Mutations in a nanobody designed against a Bacillales dehydrogenase

The target is a dehydrogenase from Bacillales, possibly a single domain of it, with the sequence: MSQLYRITRAFQENGESEASGISLEECKAYFASKPDFTYTTVFTVKGQTTMSIEGEFFMWSFGEAQIPFRHFQGDIYVSGTNKAVIPIMMEVAGDLRADVAEA

The starting nanobody, numbered sequentially rather than by an antibody scheme, is: QVQLQESGGGLVQAGGSLRLSCAASGSILSLFNTTWYRQAPGKQREWVATMSFGGSTDYASSVEGRFTLSRDNAKNTVYLQMNSLKPEDTAVYYCNLEFLGIEYWGQGTQVTVSS

Co-folded model of the target and the binder:
């Protein structure tokens, strides 16, 4: 099973166009309506040291976990390692009129 | 800031062994997919092996059975053990970390296998 997925419009009729992806502004507006998602521009993980990665992240809260959905260049990247993410990933793709593909 | 350094390359005779290291700083390595690539002079960069952040491994057919990936999370290092080396393994070896489509690359380490 692939560990990386993307939510994408690239396989649709006009998906060959550079301008046809999911814009960041559309993504922000969509996730603002979702109570279990929080937008951040820095993904931070604390361990022996603190790691910080800049990007456009929509953090899905699932129990004690925070699972990042990363927007980049018209696609949304999501790790599939925690299988609990699959239903919400499919919901987001449907709501955004997009497809889920292995990245 | 995430930074990578490859090490462990060198000159070795055919049939010999080397262990490459990919050390990451400013990161938690178990969150990344780690991939080794290699590039010989005048050739395209070639995929060698990948360790997913969950620890599963996959190898190019040309190295399977001879090369082994391992990871030491406490040292934040992925290792590529290269056994039964052949002259055709001669290349600069590059480490790549990937997180949700974000990629980090090292400078590369030279491996030269003499016949």
């Amino acid at each position: 099973m692939s560990q990386l997925y993307r939510i994408t419009r690239a396989f649709q009729e006009n998906g060959e166009s550079e301008a046809s992806g999911i814009s960041l502004e559309e993504c922000k507006a969509y996730f603002a309506s979702k109570p279990d998602f929080t937008y951040t521009t820095v993904f931070t993980v604390k361990g022996q040291t603190t790691m910080s990665i800049e990007g456009e992240f929509f953090m899905w809260s699932f129990g004690e976990a925070q699972i990042p959905f990363r927007h980049f260049q018209g696609d949304i990247y999501v790790s599939g390692t925690n299988k609990a993410v699959i239903p919400i990933m499919m919901e987001v793709a449907g709501d955004l009129r997009a497809d889920v593909a292995e990245a | 800031q995430v930074q990578l350094q490859e090490s462990g390359g060198g000159l070795v005779q055919a049939g010999g062994s080397l262990r490459l290291s990919c050390a990451a700083s400013g990161s938690i390595l178990s969150l990344f997919n780690t991939t080794w690539y290699r590039q010989a002079p005048g050739k395209q960069r070639e995929w060698v092996a990948t360790m997913s952040f969950g620890g599963s491994t996959d190898y190019a057919s040309s190295v399977e059975g001879r090369f082994t990936l391992s990871r030491d999370n406490a040292k934040n290092t992925v290792y590529l053990q290269m056994n039964s080396l052949k002259p055709e393994d001669t290349a600069v070896y590059y480490c790549n970390l990937e997180f949700l489509g974000i990629e980090y690359w090292g400078q590369g380490t030279q491996v030269t296998v003499s016949s």

All structures and outcomes described here are computational predictions, and none has been tested by experiment.

The first step puts tryptophan in place of Asn33 in the binder's CDR1, and the predicted effect is unfavorable for binding. Asn33 has no consistent contact with the target, whereas tryptophan rests against target Ser2. A small polar residue probably offers little to so large a ring, although the added contact does not itself explain the decline. The starting design remains the incumbent, the best design so far.

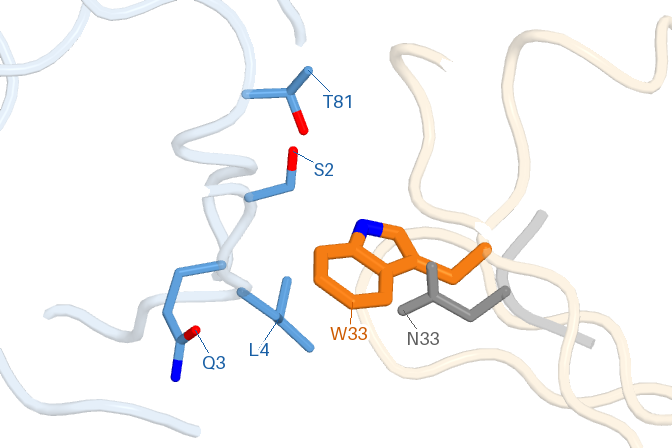
Tryptophan (orange) in place of binder Asn33 (gray), with target Ser2, Gln3, Leu4 and Thr81 (blue). Only one of the repeated predictions is pictured each time, with dashes for its possible hydrogen bonds; the discussion ignores those that don't recur across predictions.

The binder bearing valine in place of Ile28, in CDR1, is predicted to hold the target about as well as the incumbent. Isoleucine lies against target Val45 and Met51, while valine, one carbon smaller, keeps only Val45. The contact with Met51 from this position thus seems dispensable. Ile28 is retained.

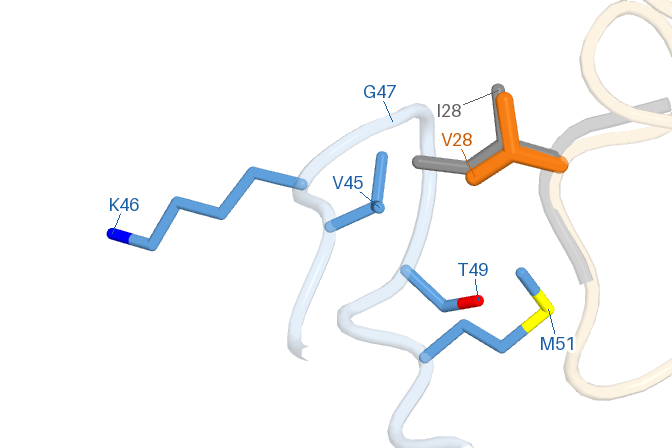
Valine in place of binder Ile28, with target Val45, Lys46, Gly47, Thr49 and Met51.

In this binder, serine in place of Phe53, in CDR2, boosts predicted binding. Phenylalanine leans on target Gln3 and Thr81; serine instead forms a hydrogen bond with Thr81, and binder Ile28 gains contact with target Lys46. This polar patch appears to suit a small side chain better than a bulky hydrophobic ring. The Ser53 variant becomes the incumbent.

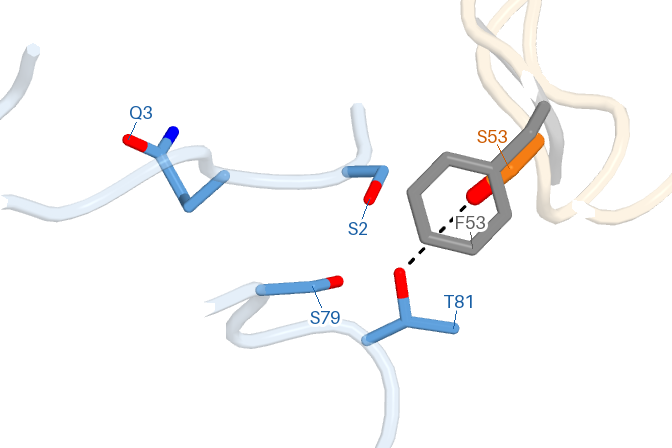
Serine in place of binder Phe53, with target Ser2, Gln3, Ser79 and Thr81.

Proline in place of Gly101, in the binder's CDR3, pushes predicted binding sharply downward. Glycine only grazes target Leu4, Arg70 and Tyr77, yet the variant cannot be placed on the target with confidence. Proline restricts the backbone and may distort the loop that presents the neighboring Phe99 and Leu100. Gly101 stays.

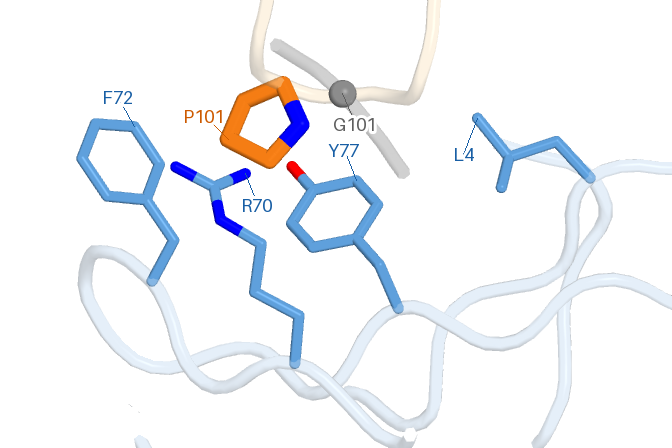
Proline in place of binder Gly101, overlaid on the earlier pose, with target Leu4, Arg70, Phe72 and Tyr77.

The next step combines leucine in place of Ile28 with proline in place of Asn33, and the predicted effect is strongly unfavorable. Ile28 meets target Val45, Lys46 and Met51, but leucine keeps only Val45, and proline loses the faint contact of Asn33 with target Ser2. Binder Leu31 and Phe32 also lose their hydrophobic contacts, while binder Val2 moves against target Met51 and Ile53. CDR1 seems to be displaced, though neither mutation can be singled out as the cause. Both are dropped.

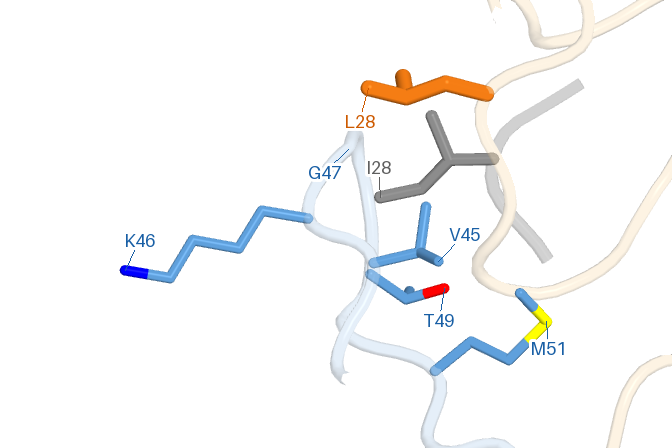
Leucine in place of binder Ile28, with target Val45, Lys46, Gly47, Thr49 and Met51.

With asparagine in place of Ser27 in CDR1 and glycine in place of Ser56 in CDR2, the binder is expected to stick about as well as the incumbent. Position 27 trades light contact with target Thr49 and Met51 for equally light contact with Val45 and Gly47, and position 56 still brushes target Met1. Binder Ile28 leaves target Lys46, and binder Leu31 and Phe32 leave Met51, but binder Val2 gains Met51 and Phe32 gains Ile53. These changes may roughly cancel, and the incumbent stands.

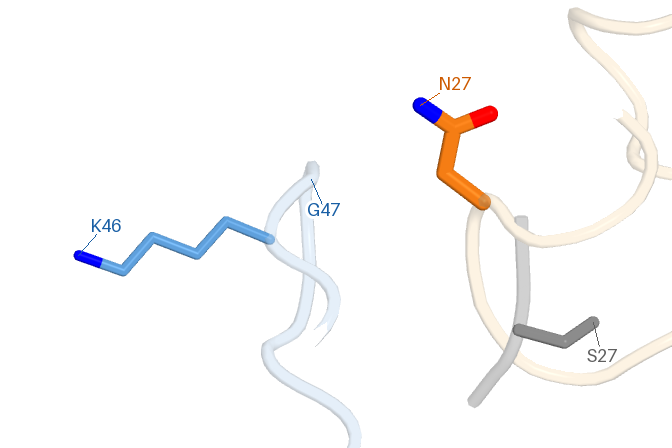
Asparagine in place of binder Ser27, with the old binder overlaid on the new pose beside target Lys46 and Gly47.

Leucine in place of Ser53, together with glutamate in place of Leu100 in CDR3, greatly reduces predicted binding. In the incumbent, Ser53 hydrogen-bonds to target Thr81, and Leu100 nestles among target Pro68, Arg70, Tyr77, Val78 and Ser79, its backbone hydrogen-bonded to Arg70. The variant has no reliable pose. Burying a carboxylate could be costly even near an arginine, and leucine returns bulk to position 53, but the two effects cannot be separated. Neither mutation is kept.

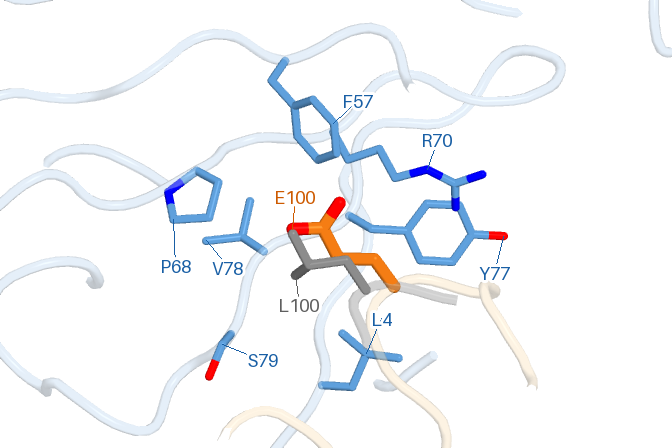
Glutamate in place of binder Leu100, overlaid on the earlier pose, with target Leu4, Phe57, Pro68, Arg70 and Tyr77 to Ser79.

Valine in place of Phe99, in CDR3, sends predicted binding far downward. The phenylalanine ring sits against target Phe43, Ile53 and Phe57, and without it no dependable pose emerges. Valine is also hydrophobic, so the site probably needs the reach and flat surface of the ring as well. Phe99 is retained.

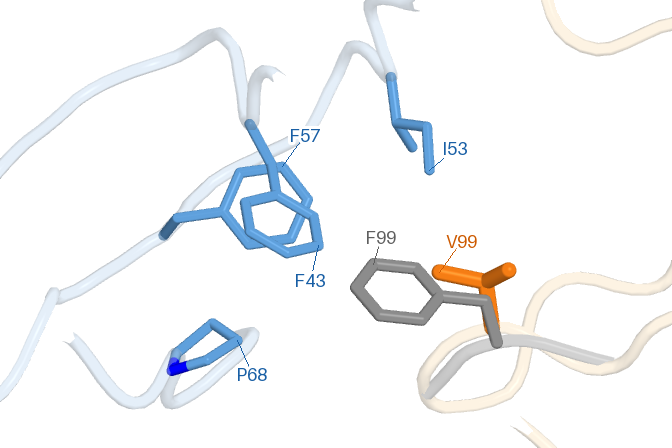
Valine in place of binder Phe99, with target Phe43, Ile53, Phe57 and Pro68.

The following step puts tyrosine in place of both Ile28 and Leu31, and the predicted effect is favorable for binding. Tyr28 keeps target Val45 and Met51, exchanges Lys46 for Thr49, and forms hydrogen bonds with the backbone of target Gly47, Gln48 and Thr49. Tyr31 covers target Phe43, Val45 and Met51, as leucine does. Binder Ser27 and Phe32 also settle against target Met51 and Ile53, respectively. Tyrosine plausibly fits because it can both cover hydrophobic strand residues and bond to the adjoining loop. The credit belongs to the pair, and both tyrosines enter the incumbent.

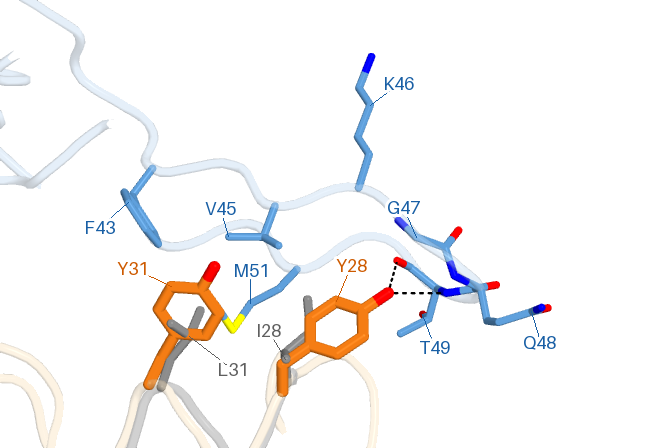
Tyrosines in place of binder Ile28 and Leu31, with target Phe43, Val45 to Thr49 and Met51.

The binder bearing aspartate in place of Gly26 in CDR1 and valine in place of Phe99 is predicted to stick far worse than the incumbent. Gly26 only skims target Thr50 and Met51, whereas Phe99 engages the hydrophobic patch of target Phe43, Ile53 and Phe57. The variant's placement is uncertain. Valine alone has already had this effect, so little can be learned about aspartate. Both are discarded.

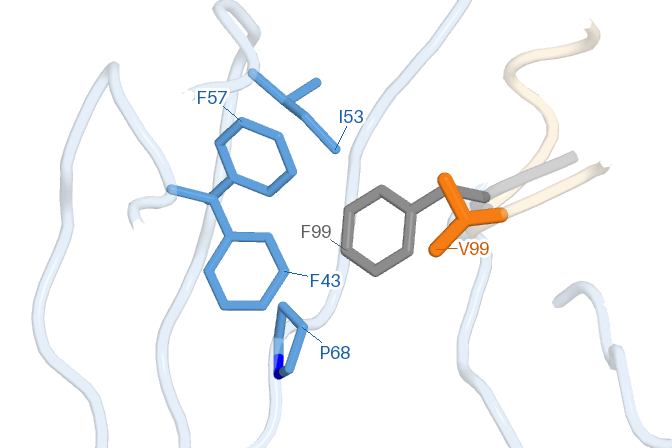
Valine in place of binder Phe99, shown among target Phe43, Ile53, Phe57 and Pro68.

Threonine in place of Gly54 in CDR2, combined with tyrosine in place of Glu98 in CDR3, greatly lowers predicted binding. Threonine makes a faint new contact with target Thr81, and tyrosine presses against target Leu4, which glutamate only grazes. Meanwhile, binder Ser27 loses target Met51, and binder Tyr28 loses its packing with Thr49 and its hydrogen bond to Gly47, now merely resting against that glycine. The added bulk may shift the binder's seating, though which mutation is responsible is unresolved. The incumbent is unchanged.

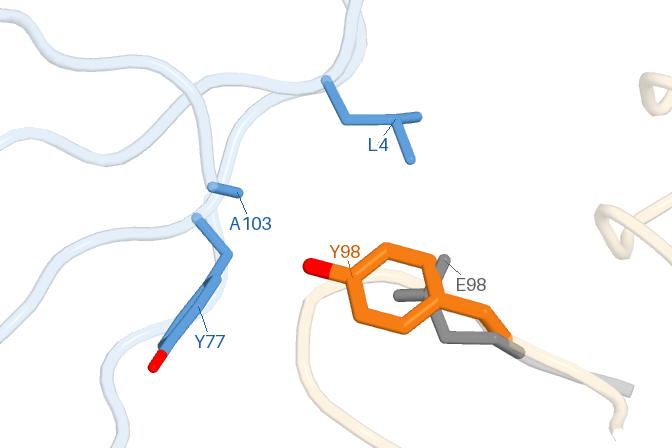
Tyrosine in place of binder Glu98, with target Leu4, Tyr77 and Ala103.

Tyrosine in place of Phe99 and glutamate in place of Leu100 together drive predicted binding steeply downward. The original residues occupy adjoining, largely nonpolar sites and both touch target Phe57; the variant yields no trustworthy pose. Adding a hydroxyl and a charge here probably makes burial more costly. Since glutamate is also present, tyrosine cannot be judged on its own. Neither is carried forward.

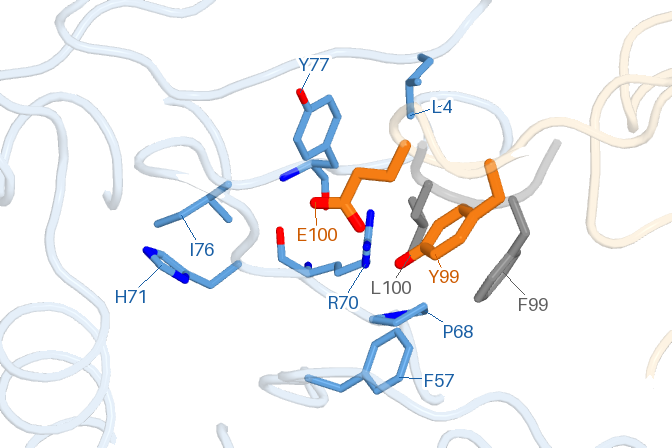
Tyrosine and glutamate in place of binder Phe99 and Leu100, overlaid on the earlier pose, with target Leu4, Phe57, Pro68, Arg70 and Tyr77.

The next mutation is alanine in place of Gly54, and its predicted effect is essentially neutral. Neither residue makes lasting contact with the target, so the added methyl group appears to be tolerated without contributing anything. Gly54 stays.

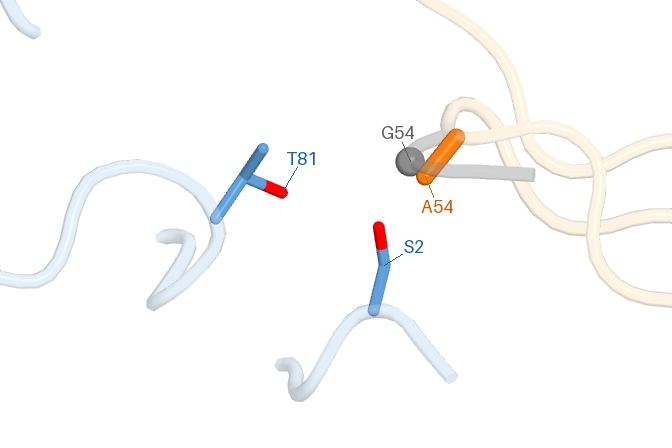
Alanine in place of binder Gly54, with target Ser2 and Thr81.

The binder bearing glycine in place of Ser27 is predicted to stick to the target better than the incumbent. Serine rests against target Met51, which glycine hardly reaches, and binder Tyr28 loses its hydrogen bond to target Gly47. These losses do not explain the gain. Glycine may let CDR1 adopt a less strained backbone, but this is conjecture. Gly27 joins the incumbent.

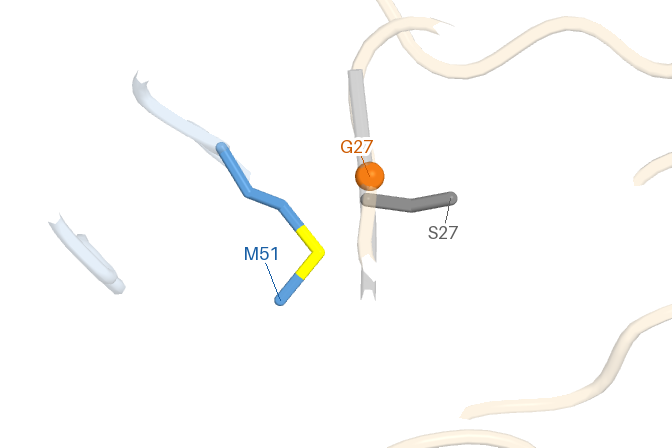
Glycine in place of binder Ser27, with target Met51.

In this binder, lysine in place of Leu100 severely reduces predicted binding. Leucine fills the site formed by target Phe57, Pro68, Arg70, Tyr77, Val78 and Ser79, while the lysine variant finds no convincing pose. A positive charge is presumably unwelcome among nonpolar groups and beside the target's arginine. Together with the glutamate variants, this suggests that the site disfavors charge of either sign. Leu100 is retained.

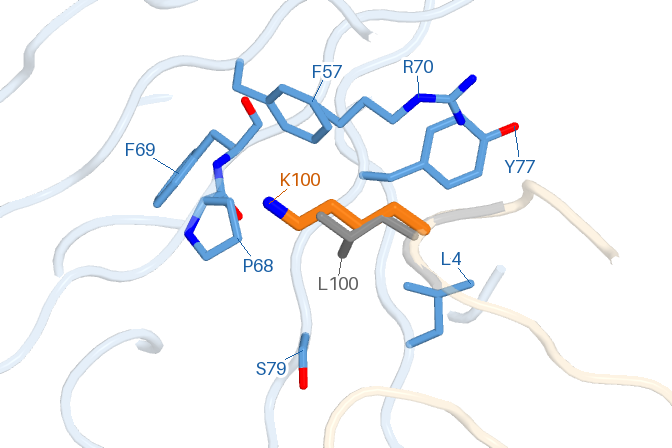
Lysine in place of binder Leu100, overlaid on the earlier pose, with target Leu4, Phe57, Pro68, Arg70, Tyr77 and Ser79.

Alanine in place of Ser53 leaves predicted binding about where it is. By now serine only brushes target Thr81, and alanine has no persistent contact at all. The earlier gain at this position therefore probably owes more to removing the phenylalanine ring than to adding a hydrogen bond. Ser53 stays.

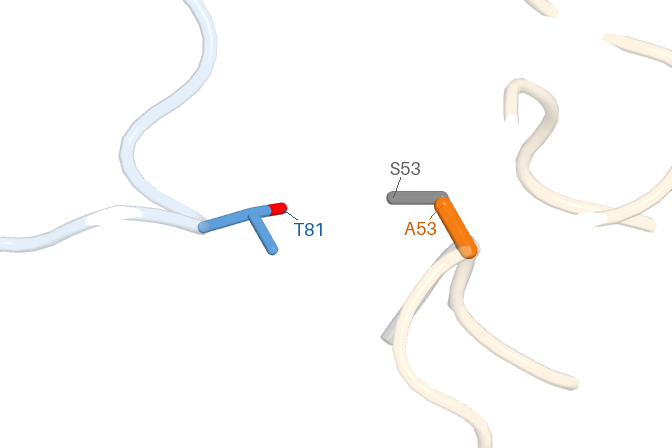
Alanine in place of binder Ser53, with target Thr81.

Another step pairs leucine in place of Tyr31 with isoleucine in place of Leu100, and the predicted effect is strongly unfavorable. Leu31 keeps target Val45 and Met51 but loses Phe43. Ile100 preserves the contacts of leucine, including the backbone hydrogen bond to target Arg70, and adds target Leu4, yet binder Phe99 parts from target Phe57. Reduced coverage of the target's aromatic residues may be the cause, though neither mutation is isolated. Both are dropped.

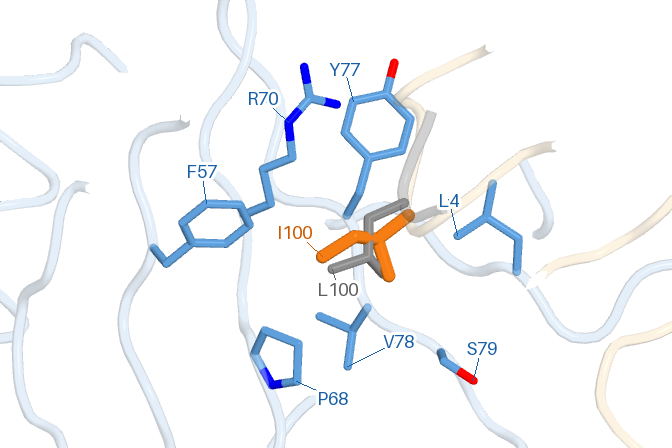
Isoleucine in place of binder Leu100, with target Leu4, Phe57, Pro68, Arg70 and Tyr77 to Ser79.

The best design overall carries Gly27, Tyr28, Tyr31 and Ser53. It is predicted to bind far better than the starting nanobody, and its interface is modelled with confidence. Its sequence is: QVQLQESGGGLVQAGGSLRLSCAASGGYLSYFNTTWYRQAPGKQREWVATMSSGGSTDYASSVEGRFTLSRDNAKNTVYLQMNSLKPEDTAVYYCNLEFLGIEYWGQGTQVTVSS

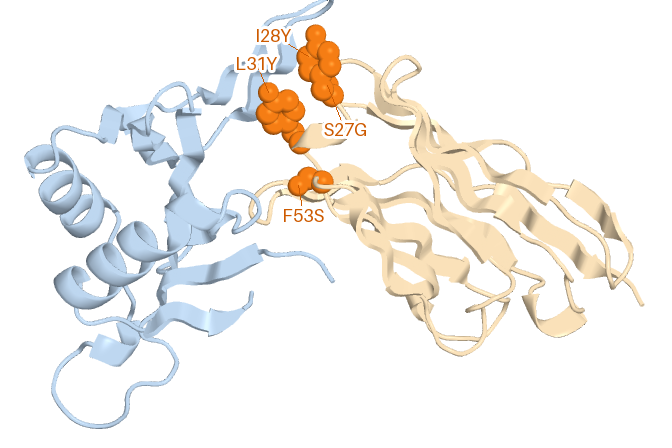
The final complex, with the target in pale blue, the binder in pale orange and side chains that differ from the start as orange spheres.

Against this target, the predictions favor a largely hydrophobic interface carried by CDR3 and CDR1. In CDR3, they favor phenylalanine at position 99 against target Phe43, Ile53 and Phe57, and leucine at 100 in the site between target Pro68 and Tyr77, with its backbone bonded to Arg70. In CDR1, they favor tyrosines at 28 and 31 over target Val45 and Met51, with Tyr28 bonding to the backbone of target Gln48 and Thr49 and Tyr31 extending to Phe43. Binder Val2, Phe32, Asp58 and Ile102 supply further contacts, but their preferences are untested.

Around these anchors, the predictions favor small residues: glycine at binder positions 27 and 101, and serine or alanine at 53. They argue against shrinking Phe99 to valine, placing charge at 100, introducing proline at 101, and setting large rings at 33 or 53, where the binder faces the target's polar Ser2, Gln3 and Thr81.